# Side-chain swaps in a nanobody against a fungal ABM domain

The target was an ABM domain-containing protein from the Leotiomycetes fungi. Its site comprised a helical surface, an adjoining loop and part of a strand.

Target sequence: MSSEVHVVAIITPAPGKETRVRELLSGLADNVKKHETDVSKYQLFEQYDGQGGNVFVVEEIYKDKSTYDAHFKTEYFQKLGEIFPKEGVLAAPLDIKTIKPVGGFATR

Starting nanobody: EVQLLESGGGEVQPGGSLRLSCAASGFTSDNNYASWYRQAPGKQREWVSHIYHTGWILYAESVKGRFTISRDNAKNTLYLQMSSLRAEDTAVYYCAREVKVNDHSYDVWGQGTLVTVKP

The two are predicted to dock like this:
Amino acid sequence: MSSEVHVVAIITPAPGKETRVRELLSGLADNVKKHETDVSKYQLFEQYDGQGGNVFVVEEIYKDKSTYDAHFKTEYFQKLGEIFPKEGVLAAPLDIKTIKPVGGFATR
Amino acid sequence: EVQLLESGGGEVQPGGSLRLSCAASGFTSDNNYASWYRQAPGKQREWVSHIYHTGWILYAESVKGRFTISRDNAKNTLYLQMSSLRAEDTAVYYCAREVKVNDHSYDVWGQGTLVTVKP
Repeated sequence: MSSEVHVVAIITPAPGKETRVRELLSGLADNVKKHETDVSKYQLFEQYDGQGGNVFVVEEIYKDKSTYDAHFKTEYFQKLGEIFPKEGVLAAPLDIKTIKPVGGFATR
Repeated sequence: EVQLLESGGGEVQPGGSLRLSCAASGFTSDNNYASWYRQAPGKQREWVSHIYHTGWILYAESVKGRFTISRDNAKNTLYLQMSSLRAEDTAVYYCAREVKVNDHSYDVWGQGTLVTVKP
């Protein structure tokens, strides 16, 4: 049975803060790629057809729950958790879902 | 079955402080968030604060700097420390928490606790 943890996060920037949120999330993704080798996917997407503003989406795959929990303990993740509220860059609470594959395919 | 019980509401003068508690009982999932919302008379329910399983904490702009969310995992209790209270903070305050049961995720809400800030 798969022990992988799949996560989708939706991040809603405050009006006018899209560039800053993109910068911060891109930096997080770069740090994950560099330091968390058991994370097999950490891909940042930006919506392009939103009405009234675009959101960001992060698709994440962790080897197991231990890998997922370790992600929260990284210094760069904790730092981002201080920056987002301090700079007021979010218009809504983060929407974070842990999910599992139930059909379809990931790659051909 | 998860149940949430808020307490700590009451009447307070402007500038005063209150501490709300939300005790959870029953099964809780590994991946949940916990939050406070409020609903003033005649208004829609609005977000106040979220604390995430990641340790991140977010506040609505209207309460930032005045309210502090926290939790005690050993007691399975969520707190909201409110200070510098204003008349516009008068509302019923609800706690909410995400629960996962048999591959389904849903929010559980408490019955609410009334906070009245006298003019």

All structures and changes in binding described here were computed, not measured. Numbering is sequential along each chain, without an antibody scheme.

Initially, the binder's CDR2 loop supplied most of the interface, facing hydrophobic target residues including F72, F77, F84 and L94. Each candidate was made from the parent sequence, the best design so far, and its swaps were dropped unless they improved the prediction. All swaps were in the binder.

## Swaps to V57, I58 and D100

With I to V at position 57, L to I at position 58 and K to D at position 100, the complex was predicted to be less stable. Binder L58 had rested against target P85, L90, P93 and L94, and binder K100 had hydrogen-bonded to target T98. Altered branching or charge reversal may have hurt, but the candidate could not be placed reliably.

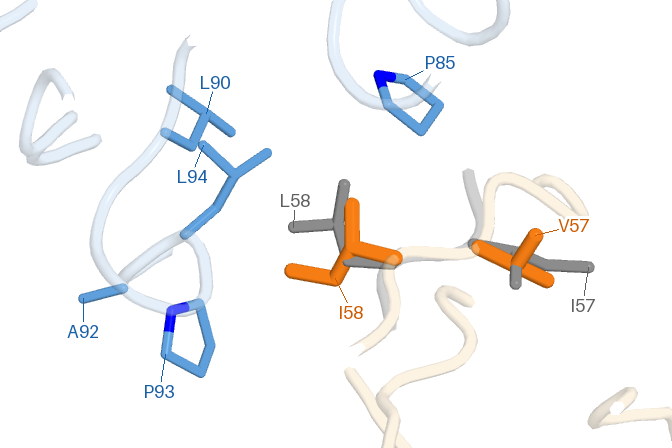
Swaps to V57 and I58 overlaid on the parent pose near target P85, L90, P93 and L94, with old side chains gray, new ones orange and target residues blue. The close-ups each come from a single predicted structure, whose polar contacts are dashed; the discussion ignores those that don't recur across predictions.

## Swaps to M56 and H100

The next candidate carried W to M at position 56 and K to H at position 100, and predicted affinity worsened. Binder W56 had covered target F77, L80, G81, F84 and L94 and hydrogen-bonded to the F77 backbone. Methionine offers neither the ring nor that bond, a possible explanation, although no dependable structure emerged.

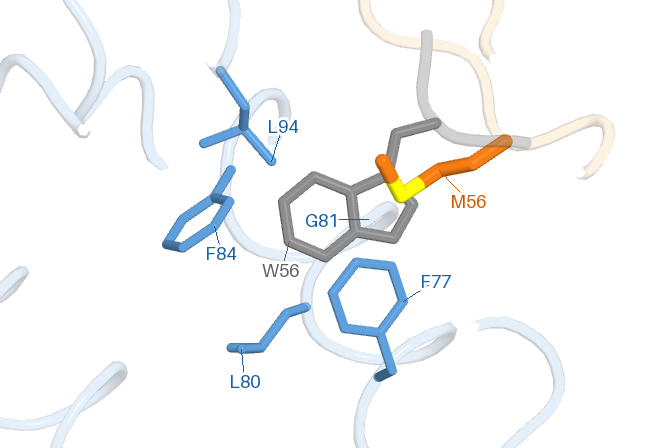
The swap to M56 beside target F77, L80, F84 and L94.

## Swaps to V50 and L56

Per the model, H to V at position 50 with W to L at position 56 probably impaired recognition. Binder H50 had lain against target P93. The new pose was uncertain, but both smaller side chains may have left gaps where rings had been.

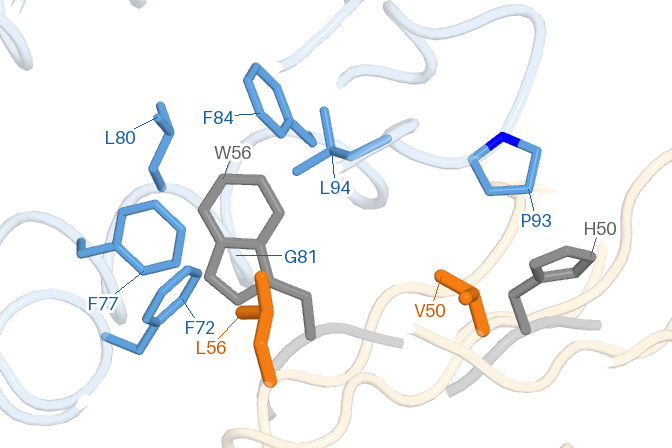
Swaps to V50 and L56 near target F77, F84 and P93.

## Swaps to L31, Q56 and F58

Given N to L at position 31, W to Q at position 56 and L to F at position 58, the complex was expected to be much less stable. Binder N31 had made no lasting contact. Polar glutamine on a hydrophobic patch and crowding at 58 were likelier causes, with no reliable pose to confirm either.

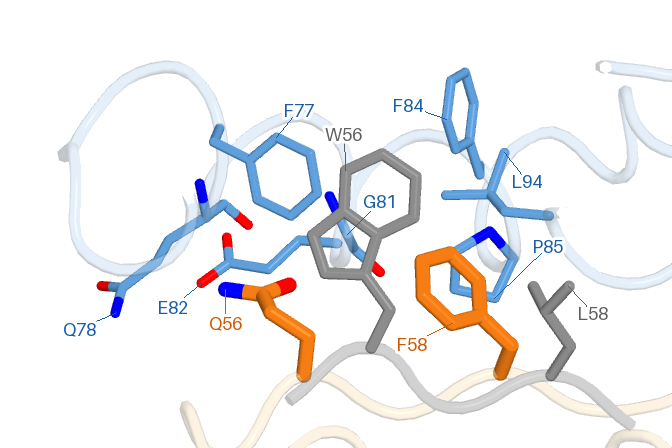
Swaps to Q56 and F58 near target F77, F84, P85 and L94.

## Swaps to Q53, E54 and S56

This candidate combined H to Q at position 53, T to E at position 54 and W to S at position 56. Computed affinity fell sharply. Binder H53 had hydrogen-bonded to target Y68, and the three residues together had covered target F72 and F77. The new contacts were unresolved, but these polar replacements probably suited the aromatic surface poorly.

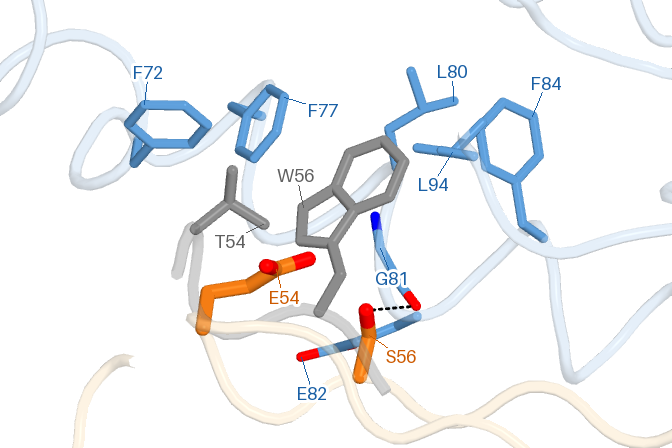
Swaps to E54 and S56 near target F72, F77 and F84.

## Swaps to Y50 and D56

In the model, H to Y at position 50 with W to D at position 56 greatly impaired recognition, leaving no credible pose. Aspartate would have brought a charge to the hydrophobic patch beneath binder W56, while tyrosine may have crowded target P93.

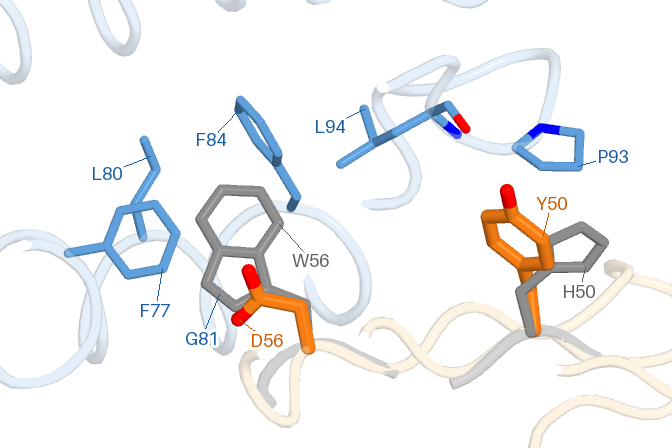
Swaps to Y50 and D56 overlaid on the parent pose near target F77, F84 and P93.

## Swaps to V32, F56 and R104

Once the binder acquired N to V at position 32, W to F at position 56 and H to R at position 104, the complex was predicted to be much more stable. This became the parent sequence. Binder F56 lacked tryptophan's hydrogen bond and lay against target F72, F77, Q78 and G81. Binder positions 32 and 104 made no steady contact before or after.

The pose shifted. Binder Y52 reached target F72, while binder H53 hydrogen-bonded to target D69 and binder T54 settled against it. Binder L58 left target P85 and L90, and binder K64 lost its bond to the P85 backbone. A smaller ring may have let CDR2 seat better on the helical surface, although no swap was tested alone.

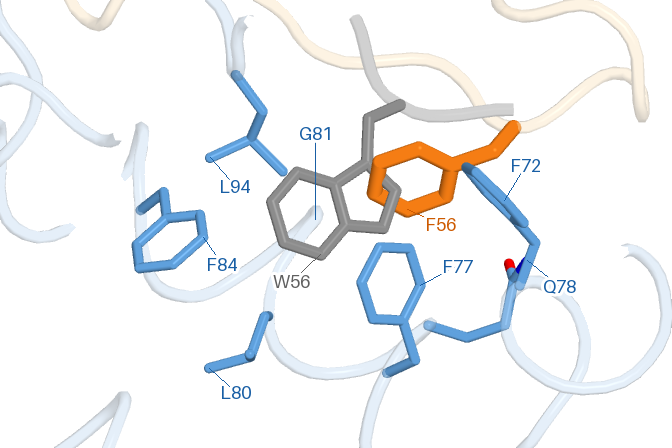
The swap to F56 among target F72, F77, Q78 and G81.

## Swaps to R30 and D55

D to R at position 30 and G to D at position 55 followed, and predicted affinity improved. Both were carried into the parent sequence. Neither position touched the target consistently, before or after. The candidate did gain a salt bridge from binder D103 to target K100, also seen in the starting design, suggesting an indirect effect.

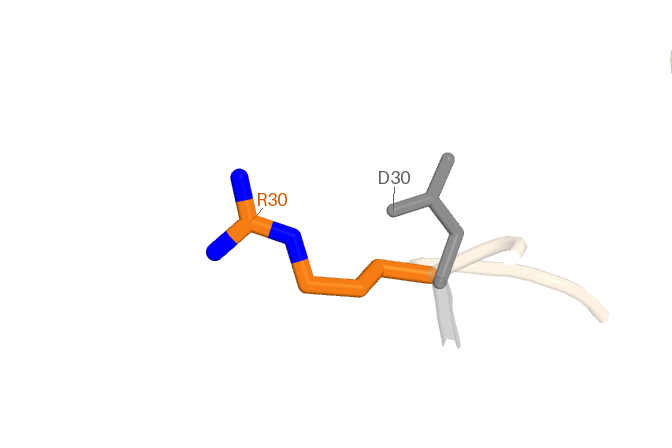
The swap to R30, with no target residue close enough to draw.

## Swaps to K52 and N57

According to the model, Y to K at position 52 with I to N at position 57 severely impaired recognition. Binder Y52 had contacted target F72, L94 and I96 and hydrogen-bonded to the L94 backbone, whereas binder I57 had only grazed target G81. No firm pose emerged, but losing the tyrosine seemed the likelier cause.

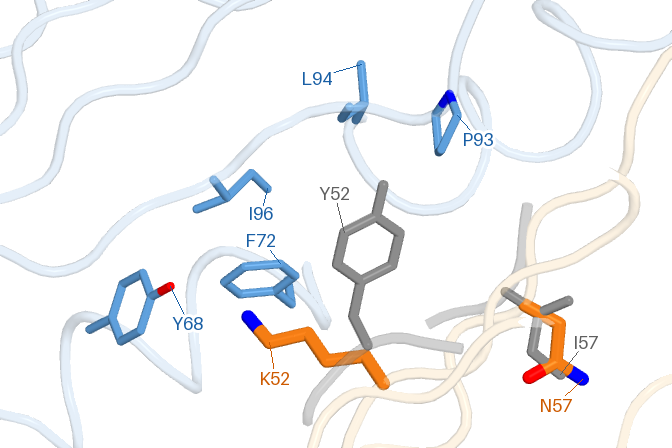
Swaps to K52 and N57 overlaid on the parent pose near target F72, L94 and I96.

## Swaps to T52 and F53

With Y to T at position 52 and H to F at position 53, the modelled complex was far less stable and its geometry uncertain. Threonine was probably too short to replace tyrosine, and phenylalanine could not reproduce the hydrogen bond from binder H53 to target D69.

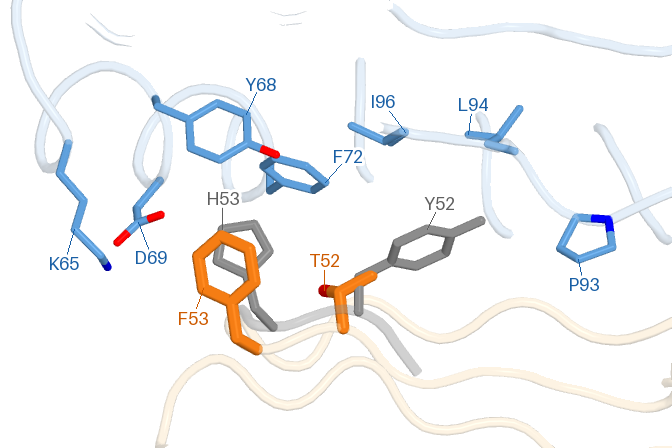
Swaps to T52 and F53 overlaid on the parent pose near target Y68, D69, F72 and L94.

## Swaps to D31, Y58 and W59

Another candidate carried N to D at position 31, L to Y at position 58 and Y to W at position 59. Predicted affinity dropped steeply. Binder N31 and Y59 had merely brushed the target, while binder L58 had fitted against target G81, F84 and L94. Tyrosine may have overfilled that space, though its placement was unresolved.

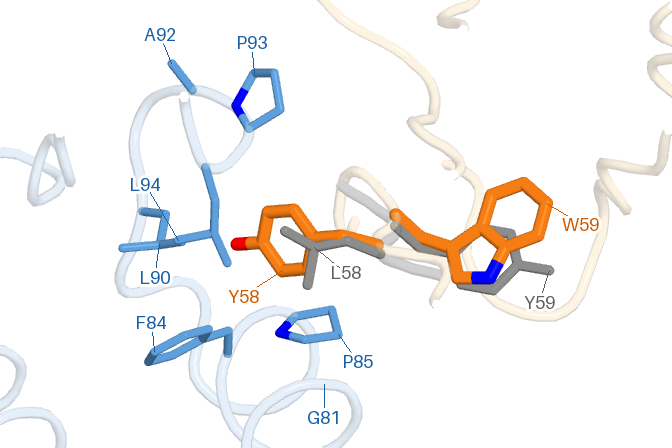
Swaps to Y58 and W59 near target G81, F84, P85 and L94.

## Swaps to F52 and R59

Per the model, Y to F at position 52 with Y to R at position 59 strongly impaired recognition and gave no trustworthy pose. Phenylalanine kept the ring but lacked the hydroxyl, suggesting that the bond to the target's L94 backbone mattered. The new charge near target P85 could also have contributed.

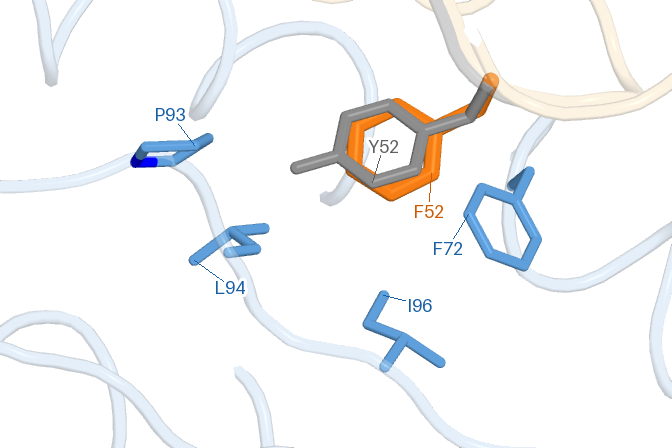
The swap to F52 beside target F72, P93, L94 and I96.

## Swaps to E58 and F59

After L to E at position 58 and Y to F at position 59, the complex was expected to be much less stable. New contacts could not be assigned, but burying a carboxylate against target F84 and L94 would probably have been costly.

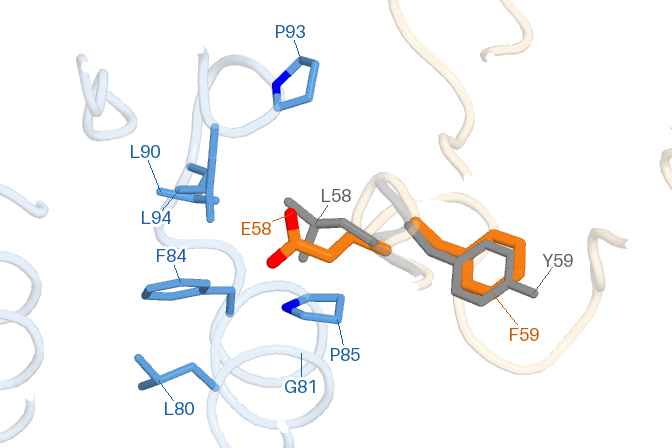
Swaps to E58 and F59 overlaid on the parent pose near target F84, P85 and L94.

## Swaps to Q33 and F58

Y to Q at position 33 was paired with L to F at position 58, and computed affinity worsened greatly. Binder Y33 had only skimmed target K97. Although the pose was undetermined, the result suggested that binder position 58 needed leucine's shape as well as its hydrophobicity.

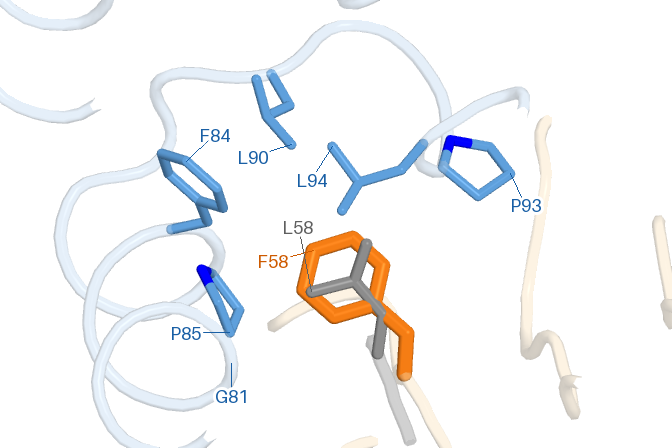
The swap to F58 near target G81, F84 and L94.

## Swaps to L52, L56 and A58

The model indicated that Y to L at position 52, F to L at position 56 and L to A at position 58 severely impaired recognition. The binder found no convincing placement. Shrinking three central side chains probably removed much of the packing across target F72, F77, F84 and L94.

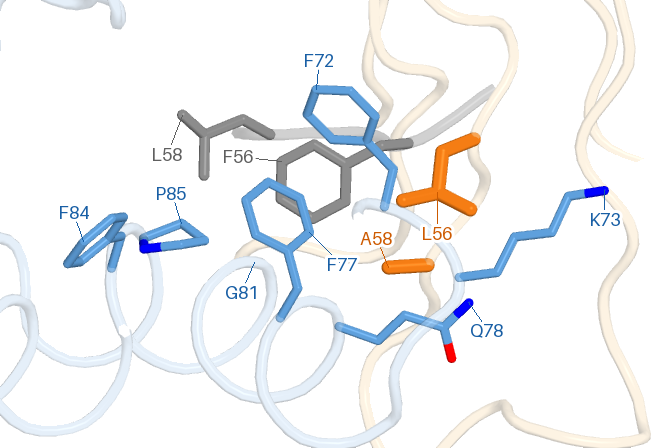
Swaps to L56 and A58 near target F72, F77, G81 and F84.

## Swaps to F29 and G103

With S to F at position 29 and D to G at position 103, the complex was predicted to be less stable. Binder position 29 made no steady contact in either form. Glycine removed the salt bridge to target K100 and offered nothing in return, plausibly explaining the decline.

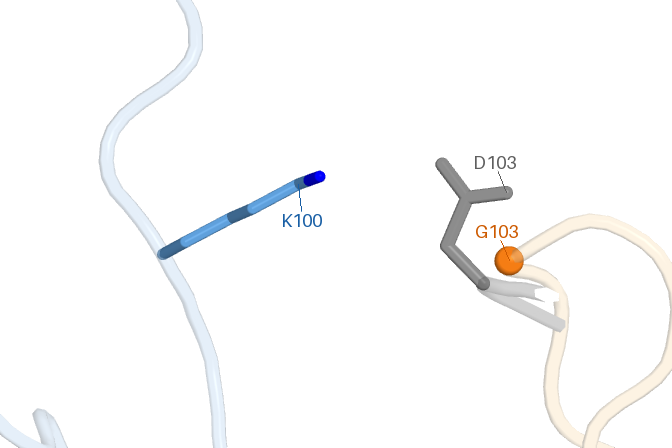
The swap to G103 beside target K100.

## Swaps to P32 and T106

This candidate had V to P at position 32 and Y to T at position 106, and predicted affinity worsened. Neither position engaged the target before or after, yet binder D103 lost its salt bridge to target K100. Altered loop shape may have been responsible.

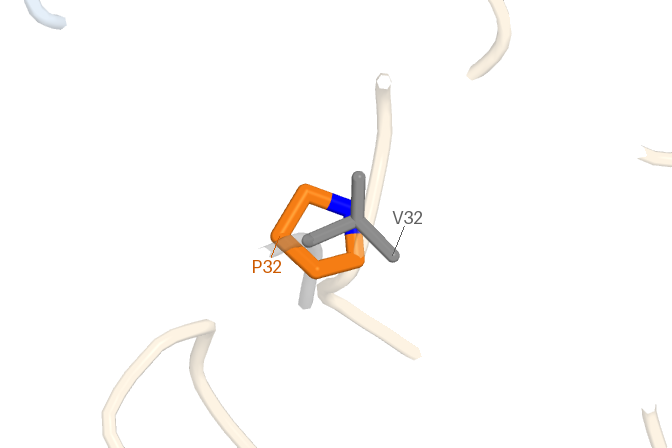
The swap to P32, with no target residue close enough to draw.

## Swaps to Y54 and I58

In the model, T to Y at position 54 with L to I at position 58 greatly impaired recognition. Binder T54 had sat against target D69 and F72, where tyrosine may have been too bulky. Isoleucine's branching may also have fitted poorly against target F84 and L94, but no reliable pose distinguished these explanations.

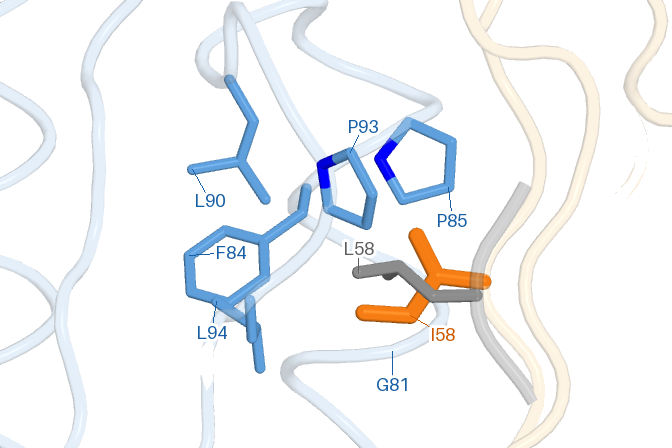
The swap to I58 near target G81, F84 and L94.

## The resulting design

The best design carried D to R at position 30, N to V at position 32, G to D at position 55, W to F at position 56 and H to R at position 104. It was predicted to bind far better than the starting nanobody, with a confidently modelled interface.

Final sequence: EVQLLESGGGEVQPGGSLRLSCAASGFTSRNVYASWYRQAPGKQREWVSHIYHTDFILYAESVKGRFTISRDNAKNTLYLQMSSLRAEDTAVYYCAREVKVNDRSYDVWGQGTLVTVKP

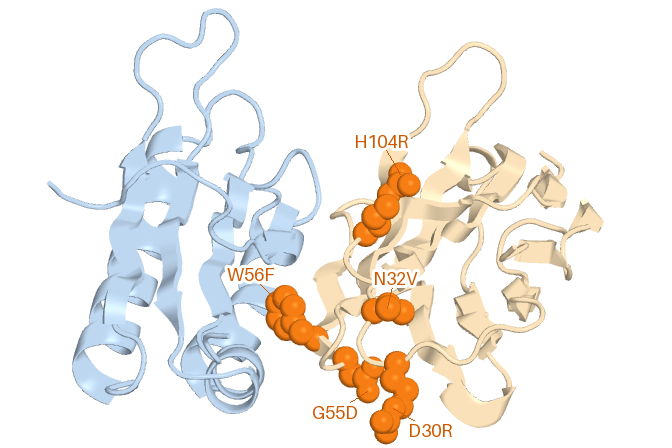
The whole final complex, with the target pale blue, the binder pale orange and side chains that differ from the start as orange spheres.

## What the target asked of a binder

The predictions favored an interface centered on CDR2. This meant tyrosine at 52 to cover target F72, L94 and I96 and bond to the L94 backbone, phenylalanine at 56 against target F72, F77, Q78 and G81, and leucine at 58 against target G81, F84 and L94. A hydrogen-bonding histidine at 53 and a compact threonine at 54 suited the surface around target D69.

Around this core, binder W47 and H50 lay on target P93, while binder K64 and D103 formed salt bridges with target E82 and K100, respectively.

Because swaps always came in groups, individual preferences remained inferences. The predictions argued against replacing binder Y52 or L58, even conservatively, against non-aromatic residues at 56, against bulk or negative charge at 54, and against loop changes that removed or displaced the acidic side chain at 103.